# Mutating a minibinder against a carboxymuconolactone decarboxylase family protein

The target is a carboxymuconolactone decarboxylase family protein from Sphingomonadaceae.

Target sequence: MSEEMRRATGRQTFEEILGLPAGDPATPLMVAAQDFVFAEVWNRPGLDRRSRRWITLASVAAAGSPTAIHAYALAGLASGDLTMPELREFTLQFAIFQGFPKAVEVERILDEIARAQEDQLL

Starting binder sequence: SDEEEDEEELRELLKELSPEGRRFVEFVMRKYPGMPKRFLVKFARKLLKFAKKADDDDEFFLFAMIYLYSFIPRYERLERKKKQ

Folding the sequences together gives this model.
Amino acid sequence: MSEEMRRATGRQTFEEILGLPAGDPATPLMVAAQDFVFAEVWNRPGLDRRSRRWITLASVAAAGSPTAIHAYALAGLASGDLTMPELREFTLQFAIFQGFPKAVEVERILDEIARAQEDQLL
Amino acid sequence: SDEEEDEEELRELLKELSPEGRRFVEFVMRKYPGMPKRFLVKFARKLLKFAKKADDDDEFFLFAMIYLYSFIPRYERLERKKKQ
Repeated sequence: MSEEMRRATGRQTFEEILGLPAGDPATPLMVAAQDFVFAEVWNRPGLDRRSRRWITLASVAAAGSPTAIHAYALAGLASGDLTMPELREFTLQFAIFQGFPKAVEVERILDEIARAQEDQLL
Repeated sequence: SDEEEDEEELRELLKELSPEGRRFVEFVMRKYPGMPKRFLVKFARKLLKFAKKADDDDEFFLFAMIYLYSFIPRYERLERKKKQ
């Protein structure tokens, strides 16, 4: 696969997984995310996208990134890969290993999503 | 015509949007190339309101992201009804 094809694949996969516009990476870390994480890792056959979504969500929740939690939870719901009841179960499982304070923040974000979806769909 | 007015308004809105805001509009245009310009104008107008209300780029991104996630399913429902 050429570098141009890898970059295009990475942008396409990012947009499929997150449902957000891919940006232009400005740093080596962001280039690696596009060209390796999205172009290759998310497309590897050994683990499906649904499983990769759960691993990713647990990782960004543990890191305490509200924007990333928002984005990956919303993307999971919008893609149909995840459901709100499943995200509530995830939050309980997450609390066991990461503690209740972090899990409460995840739950707060899920509550914001649920309220926003009800308001915007009206 | 209304279509010509919508096209001109969209051009002006795209000039006013930041590079990040423009990326959101261009993303919708790529994903739905047949979307009427009136819908794109509505989307771009909302992003411009977010840009004026947001305290920083992160807040703008959050507003735009949440709006995009509601906008796309609404448009897709309208497209399904046209095919029935």

Every structure and every effect on binding described here comes from computation, not from experiment.

## Step 1: F24L

Is F24L harmful or helpful to the complex with the target?

Result: Very harmful, the prediction says. Phe24, in the binder's second helix, rests against target Pro21, and with leucine the binder has no reliable placement. Aromatic rings stack well on proline, which may be what leucine cannot reproduce. The starting design remains the current lead.

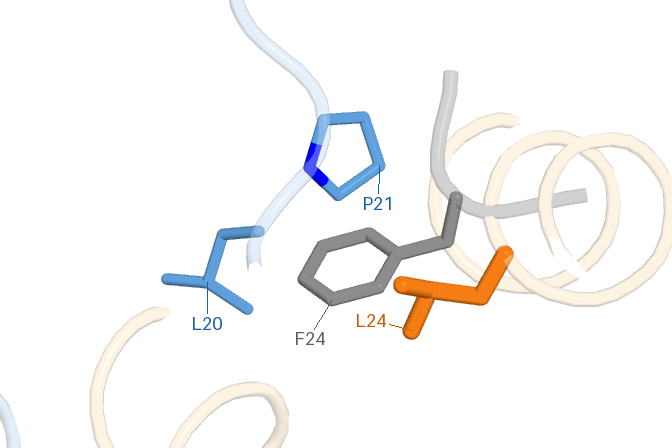
F24L beside target Leu20 and Pro21, with the old side chain in gray, the new one in orange and target residues in blue. Each close-up shows one of several predicted models, with close polar atoms joined by dashes; a bond that most other predictions lack is treated as absent in the text.

## Step 2: M65Q and Y69M

Are M65Q and Y69M worth making together?

Result: Probably not; binding is predicted to fall sharply. In the binder's fourth helix, Met65 touches target Leu20, His70 and Ala71, while Tyr69 lies against target Leu20, Leu74, Ala75 and Ala78. The mutant yields no convincing complex. A polar amide on this largely nonpolar surface, the missing ring, or both could be responsible.

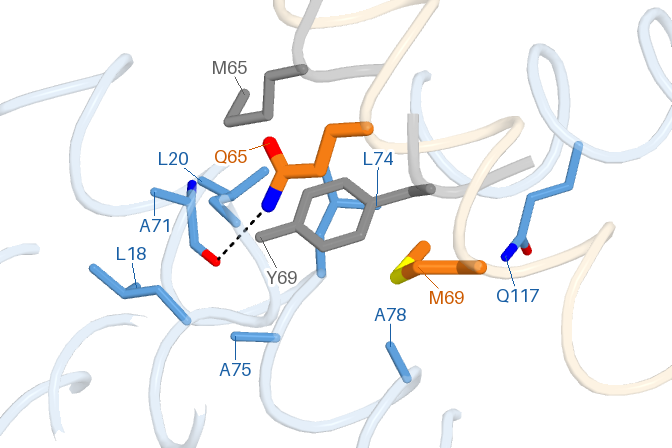
M65Q and Y69M near target Leu20, Ala71, Leu74, Ala75 and Ala78.

## Step 3: F61V

Does F61V give this binder better affinity than the current lead has?

Result: No, predicted affinity is poorer. Phe61, in the binder's fourth helix, reaches target Leu20 and Thr67. Valine is probably too short to cover the same surface, and it suits helices less well, but its modelled position is too uncertain to confirm either idea.

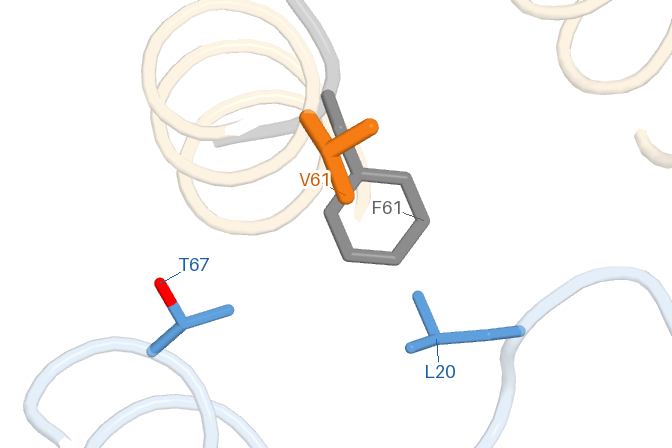
F61V with target Leu20 and Thr67.

## Step 4: Y69F

What is the likely effect of Y69F?

Result: A large predicted gain in binding, making this the current lead. Binder Tyr69 hydrogen-bonds to the backbone of target Leu18 and Ala71. Phenylalanine gives up those bonds, keeps the packing against target Leu20, Leu74, Ala75 and Ala78, and adds Gly19. Meanwhile, binder Phe61 loses touch with target Leu20.

Burying a hydroxyl means stripping water from it, and in this greasy patch the hydrogen bonds may not repay that cost.

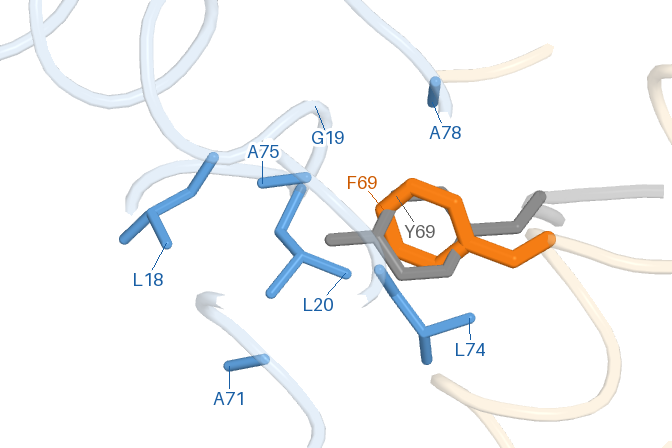
Y69F among target Leu18, Gly19, Leu20, Ala71, Leu74, Ala75 and Ala78.

## Step 5: R30I and P73Y

Relative to the current lead, would R30I with P73Y be expected to raise or lower binding?

Result: Lower it greatly, by the prediction, leaving no dependable bound structure. Arg30, in the binder's second helix, forms a salt bridge with target Glu15 that isoleucine cannot make. Binder Pro73, in the fourth helix, has no lasting target contact, though replacing a proline could reshape that helix. The two effects cannot be separated.

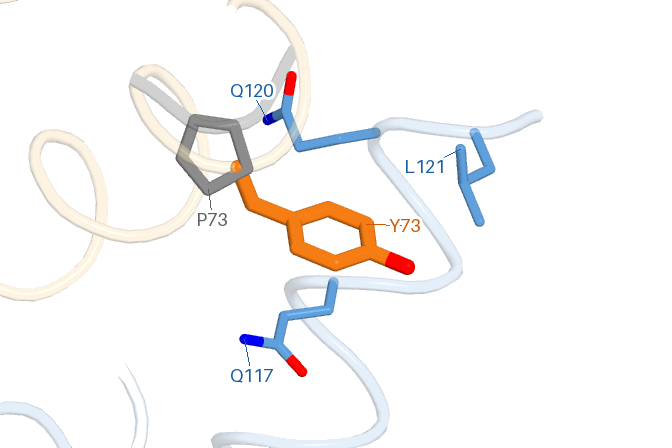
P73Y near target Gln117, Gln120 and Leu121.

## Step 6: R74Q

Does R74Q make the binder less effective at binding the target?

Result: No; it is predicted to be about equally effective. Arg74, in the binder's fourth helix, only grazes target Gln120. Glutamine settles against the target's C-terminal tail, hydrogen-bonding to the backbone of Asp119, Leu121 and Leu122, and binder Phe39, Lys42 and Ser70 also gain contacts. Why these additions bring no clear benefit is not evident. The current lead keeps Arg74.

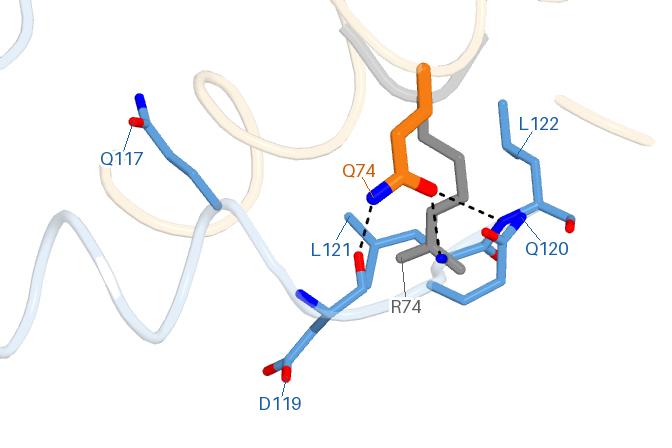
R74Q with target Asp119, Gln120, Leu121 and Leu122.

## Step 7: F27Y and F69I

Are F27Y and F69I together harmful or helpful to the complex?

Result: Severely harmful in the model, which no longer settles on a binding arrangement. Phe27, in the binder's second helix, covers target Glu15, Gly19, Leu20 and Pro21, while binder Phe69 occupies the patch around target Leu74. One mutation adds a hydroxyl and the other trades a ring for a shorter, branched group. Either could spoil the fit.

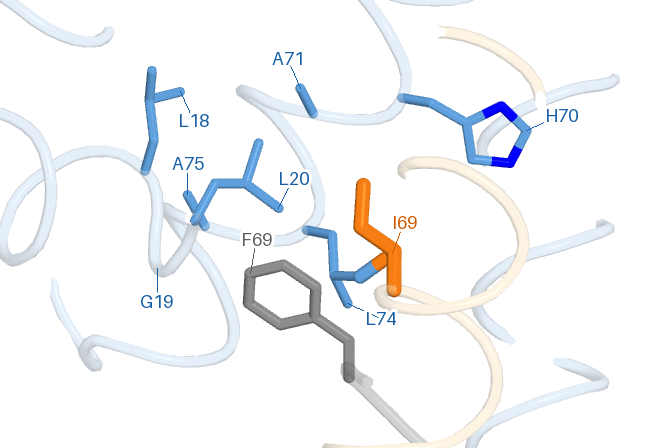
F69I near target Leu20, Ala71, Leu74 and Ala75.

## Step 8: F61D

Suppose the binder takes F61D. Is that worthwhile?

Result: Probably not; a steep fall in binding is predicted. In the current lead, binder Phe61 leans on target Thr67, whereas the aspartate variant cannot be placed with confidence. A short, charged side chain probably offers little packing surface and resists leaving water.

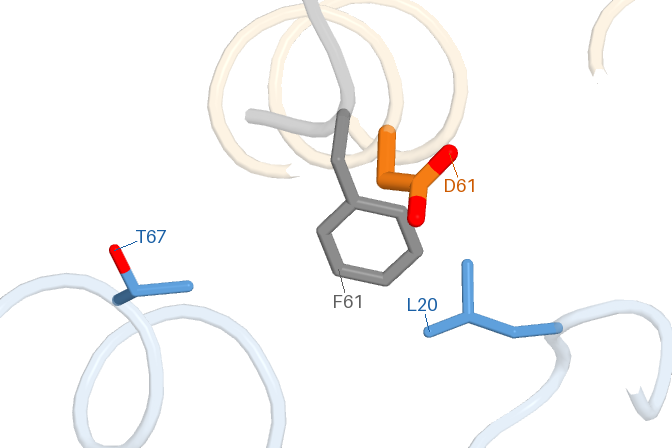
F61D beside target Leu20 and Thr67.

## Step 9: R23H and R77A

Do R23H and R77A give better affinity than the current lead has?

Result: No, the computed affinity is poorer. In the binder's second helix, Arg23 touches target Gly23, and histidine shifts that contact to target Pro21. In the fourth helix, binder Arg77 hydrogen-bonds to the backbone of target Gln120, while alanine makes no stable contact. The lost bond is a plausible cause, but the histidine may matter too.

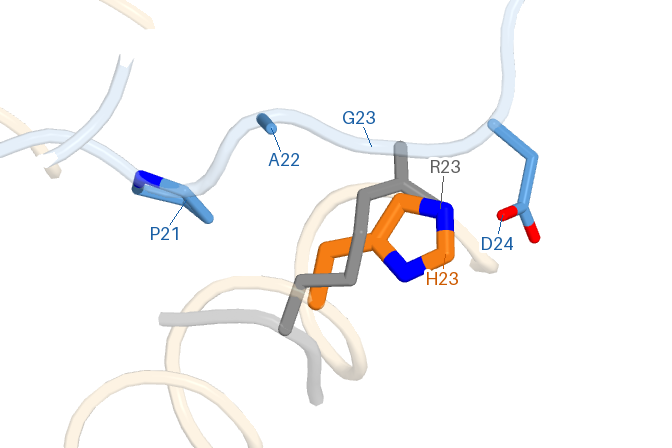
R23H alongside target Pro21, Ala22, Gly23 and Asp24.

## Step 10: S70V

What effect is S70V likely to have?

Result: No real change in predicted binding. Ser70, in the binder's fourth helix, sits against target Gln120. Valine keeps that contact and also reaches target Ala116, so there seems to be room for a small nonpolar group. The current lead retains serine.

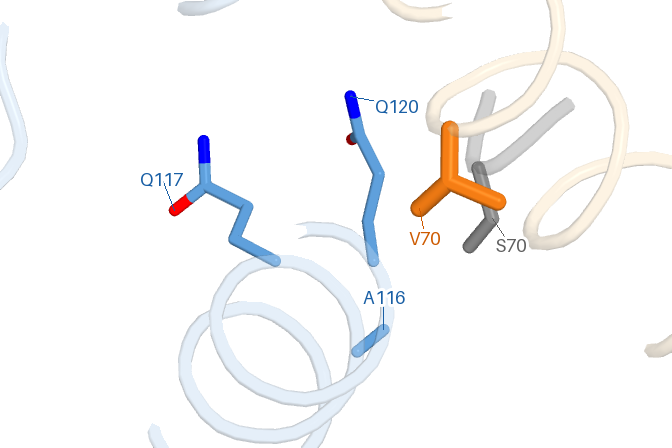
S70V with target Ala116, Gln117 and Gln120.

## Step 11: F24L and R30T

Would F24L with R30T be expected to raise or lower binding relative to the current lead?

Result: A much lower level of binding is expected, and no trustworthy complex emerges. The binder loses both the Phe24 ring on target Leu20 and Pro21 and the Arg30 salt bridge to target Glu15. F24L alone is very damaging in step 1, so it could explain this result without any contribution from R30T.

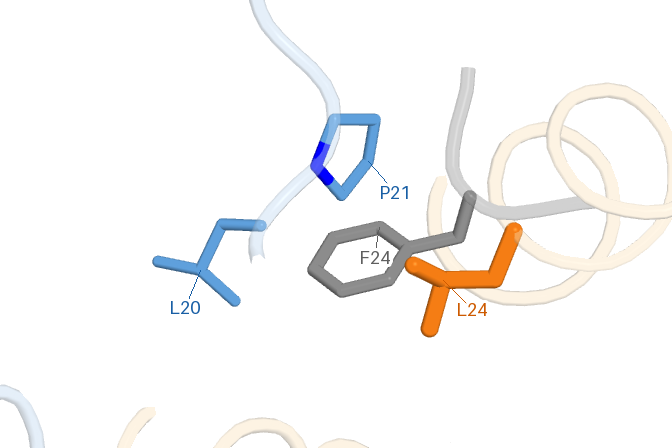
F24L next to target Leu20 and Pro21.

## Step 12: F27L and I66S

Do F27L and I66S render the binder less effective?

Result: Yes, far less effective in the prediction, with its placement left unresolved. Leucine offers less surface than binder Phe27 spreads over target Glu15 and the loop from Gly19 to Pro21. In the fourth helix, serine removes the nonpolar bulk that binder Ile66 sets against target His70. Thinner packing at either site could account for the loss.

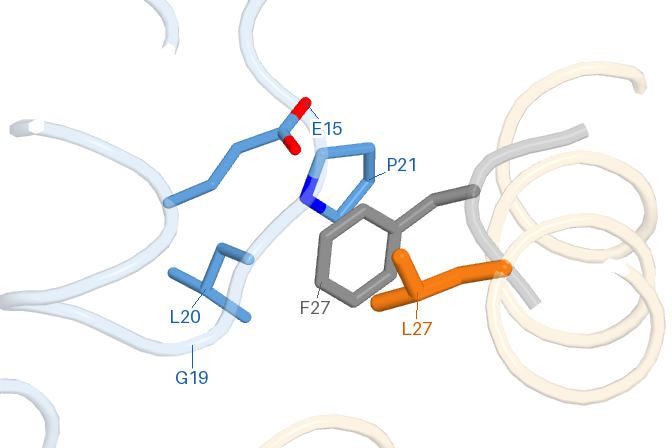
F27L with target Glu15, Gly19, Leu20 and Pro21.

## Step 13: M65G

Does M65G harm or help the complex?

Result: It is predicted to harm it badly. Binder Met65 lies among target Leu20, His70, Ala71 and Leu74, spanning a loop and a helix, and with glycine no clear binding mode is found. Removing the side chain probably leaves a hole in the interface, and glycine's flexibility may also loosen the binder's helix.

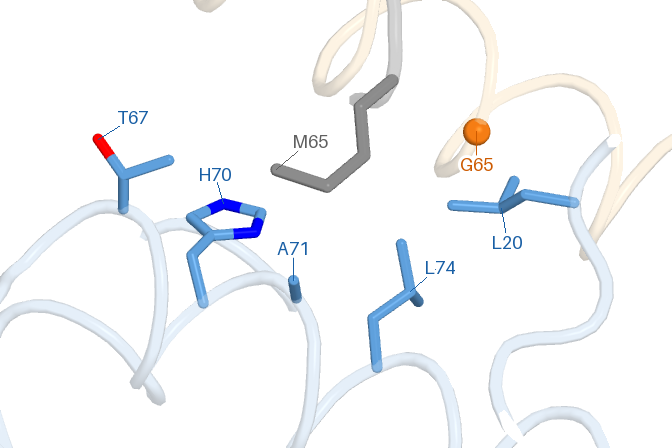
M65G among target Leu20, His70, Ala71 and Leu74.

## Step 14: F61K

Is F61K a mutation worth making?

Result: Probably not; predicted binding drops a long way. Lysine replaces the binder ring that meets target Thr67, and the modelled complex becomes unreliable. Since valine, aspartate and lysine all lose ground here, the position seems to need a large nonpolar group and to tolerate neither charge.

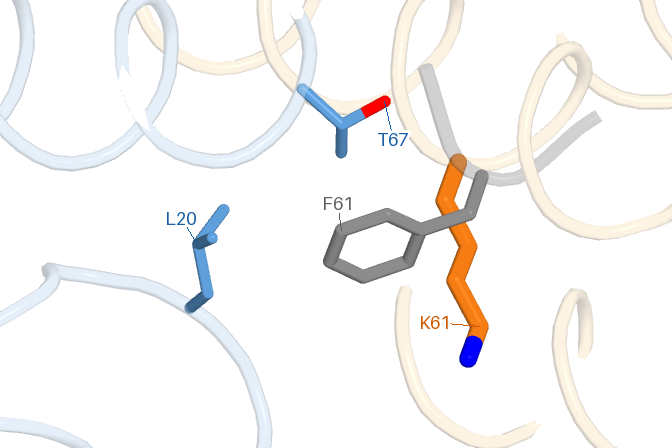
F61K near target Leu20 and Thr67.

## Step 15: F27S and M65V

Do F27S and M65V improve on the affinity of the current lead?

Result: No, modelled affinity is far poorer, and the binder's position is in doubt. Binder Phe27 and Met65 both press on target Leu20, from different helices. Shrinking both probably uncovers that leucine and its neighbours, although the share due to each mutation is unknown.

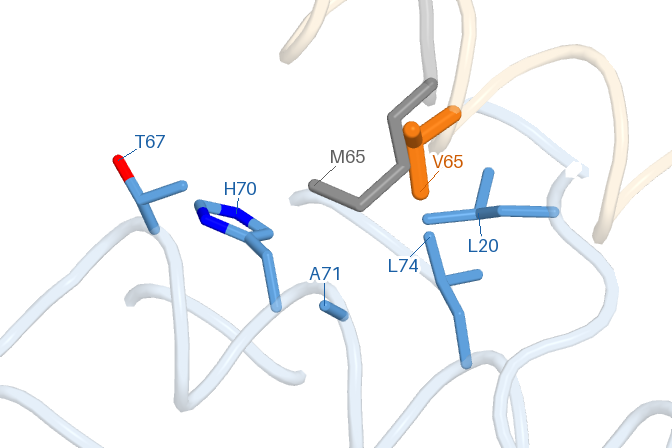
M65V beside target Leu20, His70, Ala71 and Leu74.

## Step 16: D58E and R74Q

What is the likely effect of combining D58E and R74Q?

Result: A predicted gain in binding, and both mutations join Y69F in the current lead. Asp58, in the binder's fourth helix, has no consistent target contact, but the longer glutamate reaches target Thr67 and hydrogen-bonds to it. Binder Gln74 again bonds to the backbone of the target's tail. From the binder's third helix, Phe39 meets target Leu122 and Lys42 bonds to the backbone of target Leu121. Binder Phe61 also regains target Leu20.

R74Q alone is neutral on the same lead in step 6, which points to D58E, acting either by itself or together with R74Q.

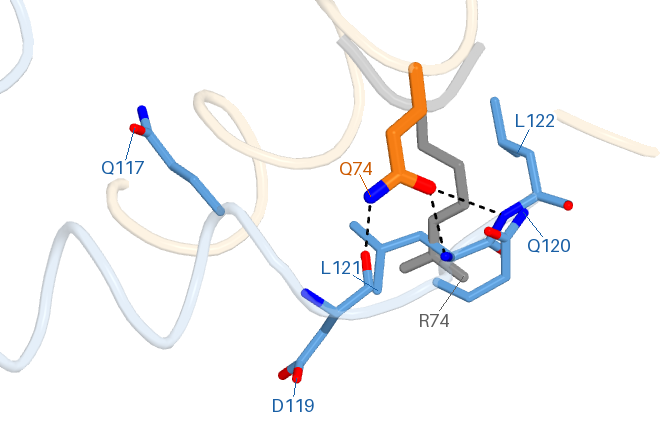
R74Q alongside target Asp119, Gln120, Leu121 and Leu122.

## Step 17: L62I and S70V

Compared with the current lead, should L62I with S70V raise or lower binding?

Result: Raise it, according to the prediction, so both are carried forward. In the binder's fourth helix, Leu62 touches target His70, and isoleucine adds target Thr67. Binder Val70 trades serine's hydrogen bond to the backbone of target Ala116 for packing against target Ala116 and Leu121. Binder Phe69 gains target Leu77 and Ile113, and binder Ile66 gains target Glu112, while binder Arg23, Phe61 and Met65 give up some contact.

The helix may be settling into a closer nonpolar fit. S70V is neutral in step 10, but on a different lead, so neither mutation can take sole credit.

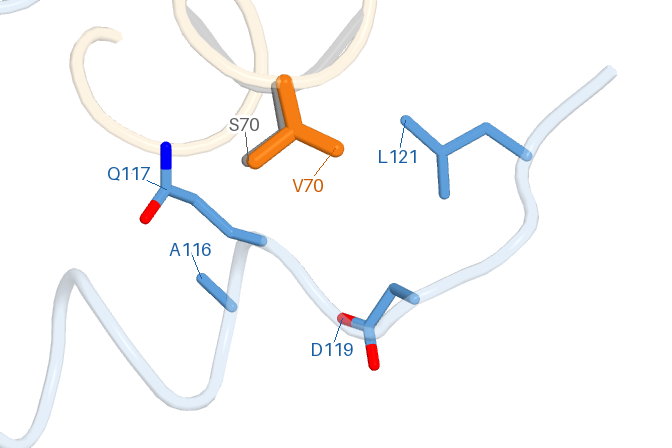
S70V near target Ala116, Gln117, Asp119 and Leu121.

## Step 18: L68K

Does L68K leave the binder less effective at binding the target?

Result: Yes, it is computed to be much less effective. Leu68, in the binder's fourth helix, only brushes target Gly19 and Leu20, yet the lysine variant gives no credible complex. Such light contacts do not explain so large a loss. The charge may sit too near the nonpolar interface or disturb the binder's own core.

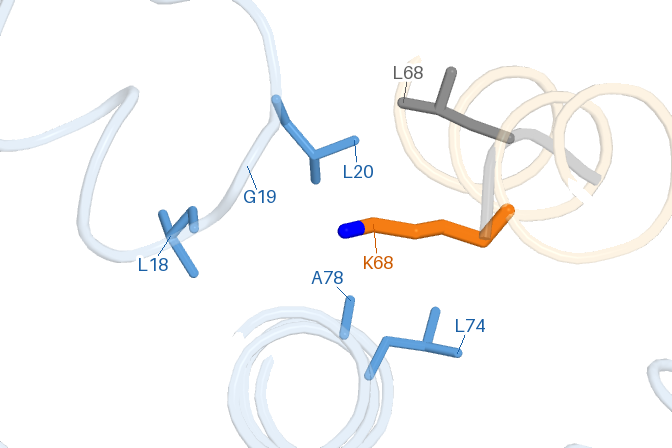
L68K with target Leu18, Gly19, Leu20, Leu74 and Ala78.

## Step 19: M65K and I66V

Is the pairing of M65K and I66V harmful or helpful to the complex?

Result: Strongly harmful, as modelled, so the current lead stands. Binder Met65 contacts target Leu20 and Ala71, and binder Ile66 contacts target His70 and Glu112. The mutant has no well-defined bound position. Burying lysine's charge is a likely cause, consistent with the losses whenever Met65 is replaced, but the smaller valine may contribute.

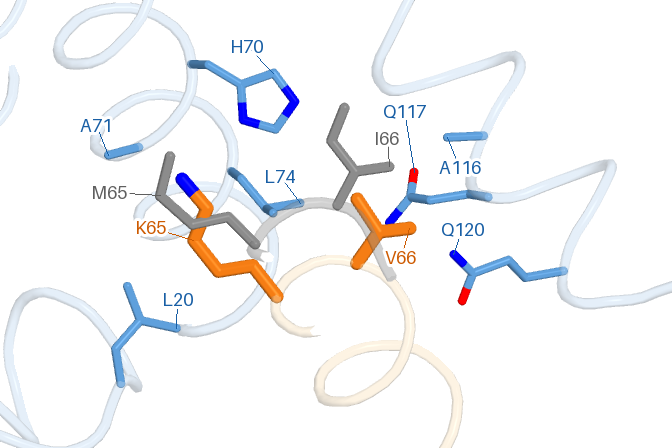
M65K and I66V near target Leu20, His70, Ala71 and Leu74.

## The resulting design

The best design overall comes from step 17 and carries D58E, L62I, Y69F, S70V and R74Q. It is predicted to bind far better than the starting design, and its interface is modelled with confidence.

Final binder sequence: SDEEEDEEELRELLKELSPEGRRFVEFVMRKYPGMPKRFLVKFARKLLKFAKKADDDEEFFIFAMIYLFVFIPQYERLERKKKQ

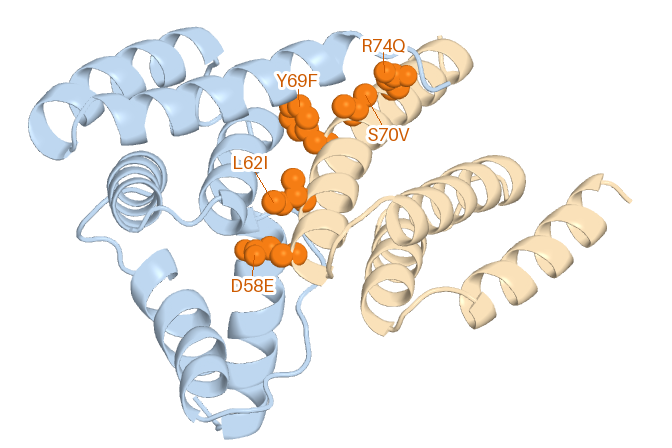
The whole final complex, with the target in pale blue, the binder in pale orange and the side chains that differ from the start as orange spheres.

## What this target wants from a binder

The predictions favor large nonpolar side chains over the target's loop at Leu20 and Pro21 and its helical surface from Thr67 to Ala78. On the binder, these are Phe24 and Phe27 against the loop, and Phe61, Met65 and Phe69 along the helix, with Leu68 close by. Single mutations support all of these except Phe27, which changes only in pairs. At binder position 69, phenylalanine is much preferred to tyrosine, despite the hydrogen bonds it gives up.

Around that core, the favored binder pairs Arg30 with target Glu15, Glu58 with target Thr67, and Gln74 with the backbone of the target's tail. Its Ile62 and Val70 add branched nonpolar packing, near target His70 and Ala116 respectively. The evidence for these choices comes from paired mutations, and the extra contacts from R74Q or S70V alone bring no predicted gain.

The predictions argue against shrinking the binder's core side chains, placing a charge at its positions 61 or 68 and probably 65, and putting glycine in place of its Met65.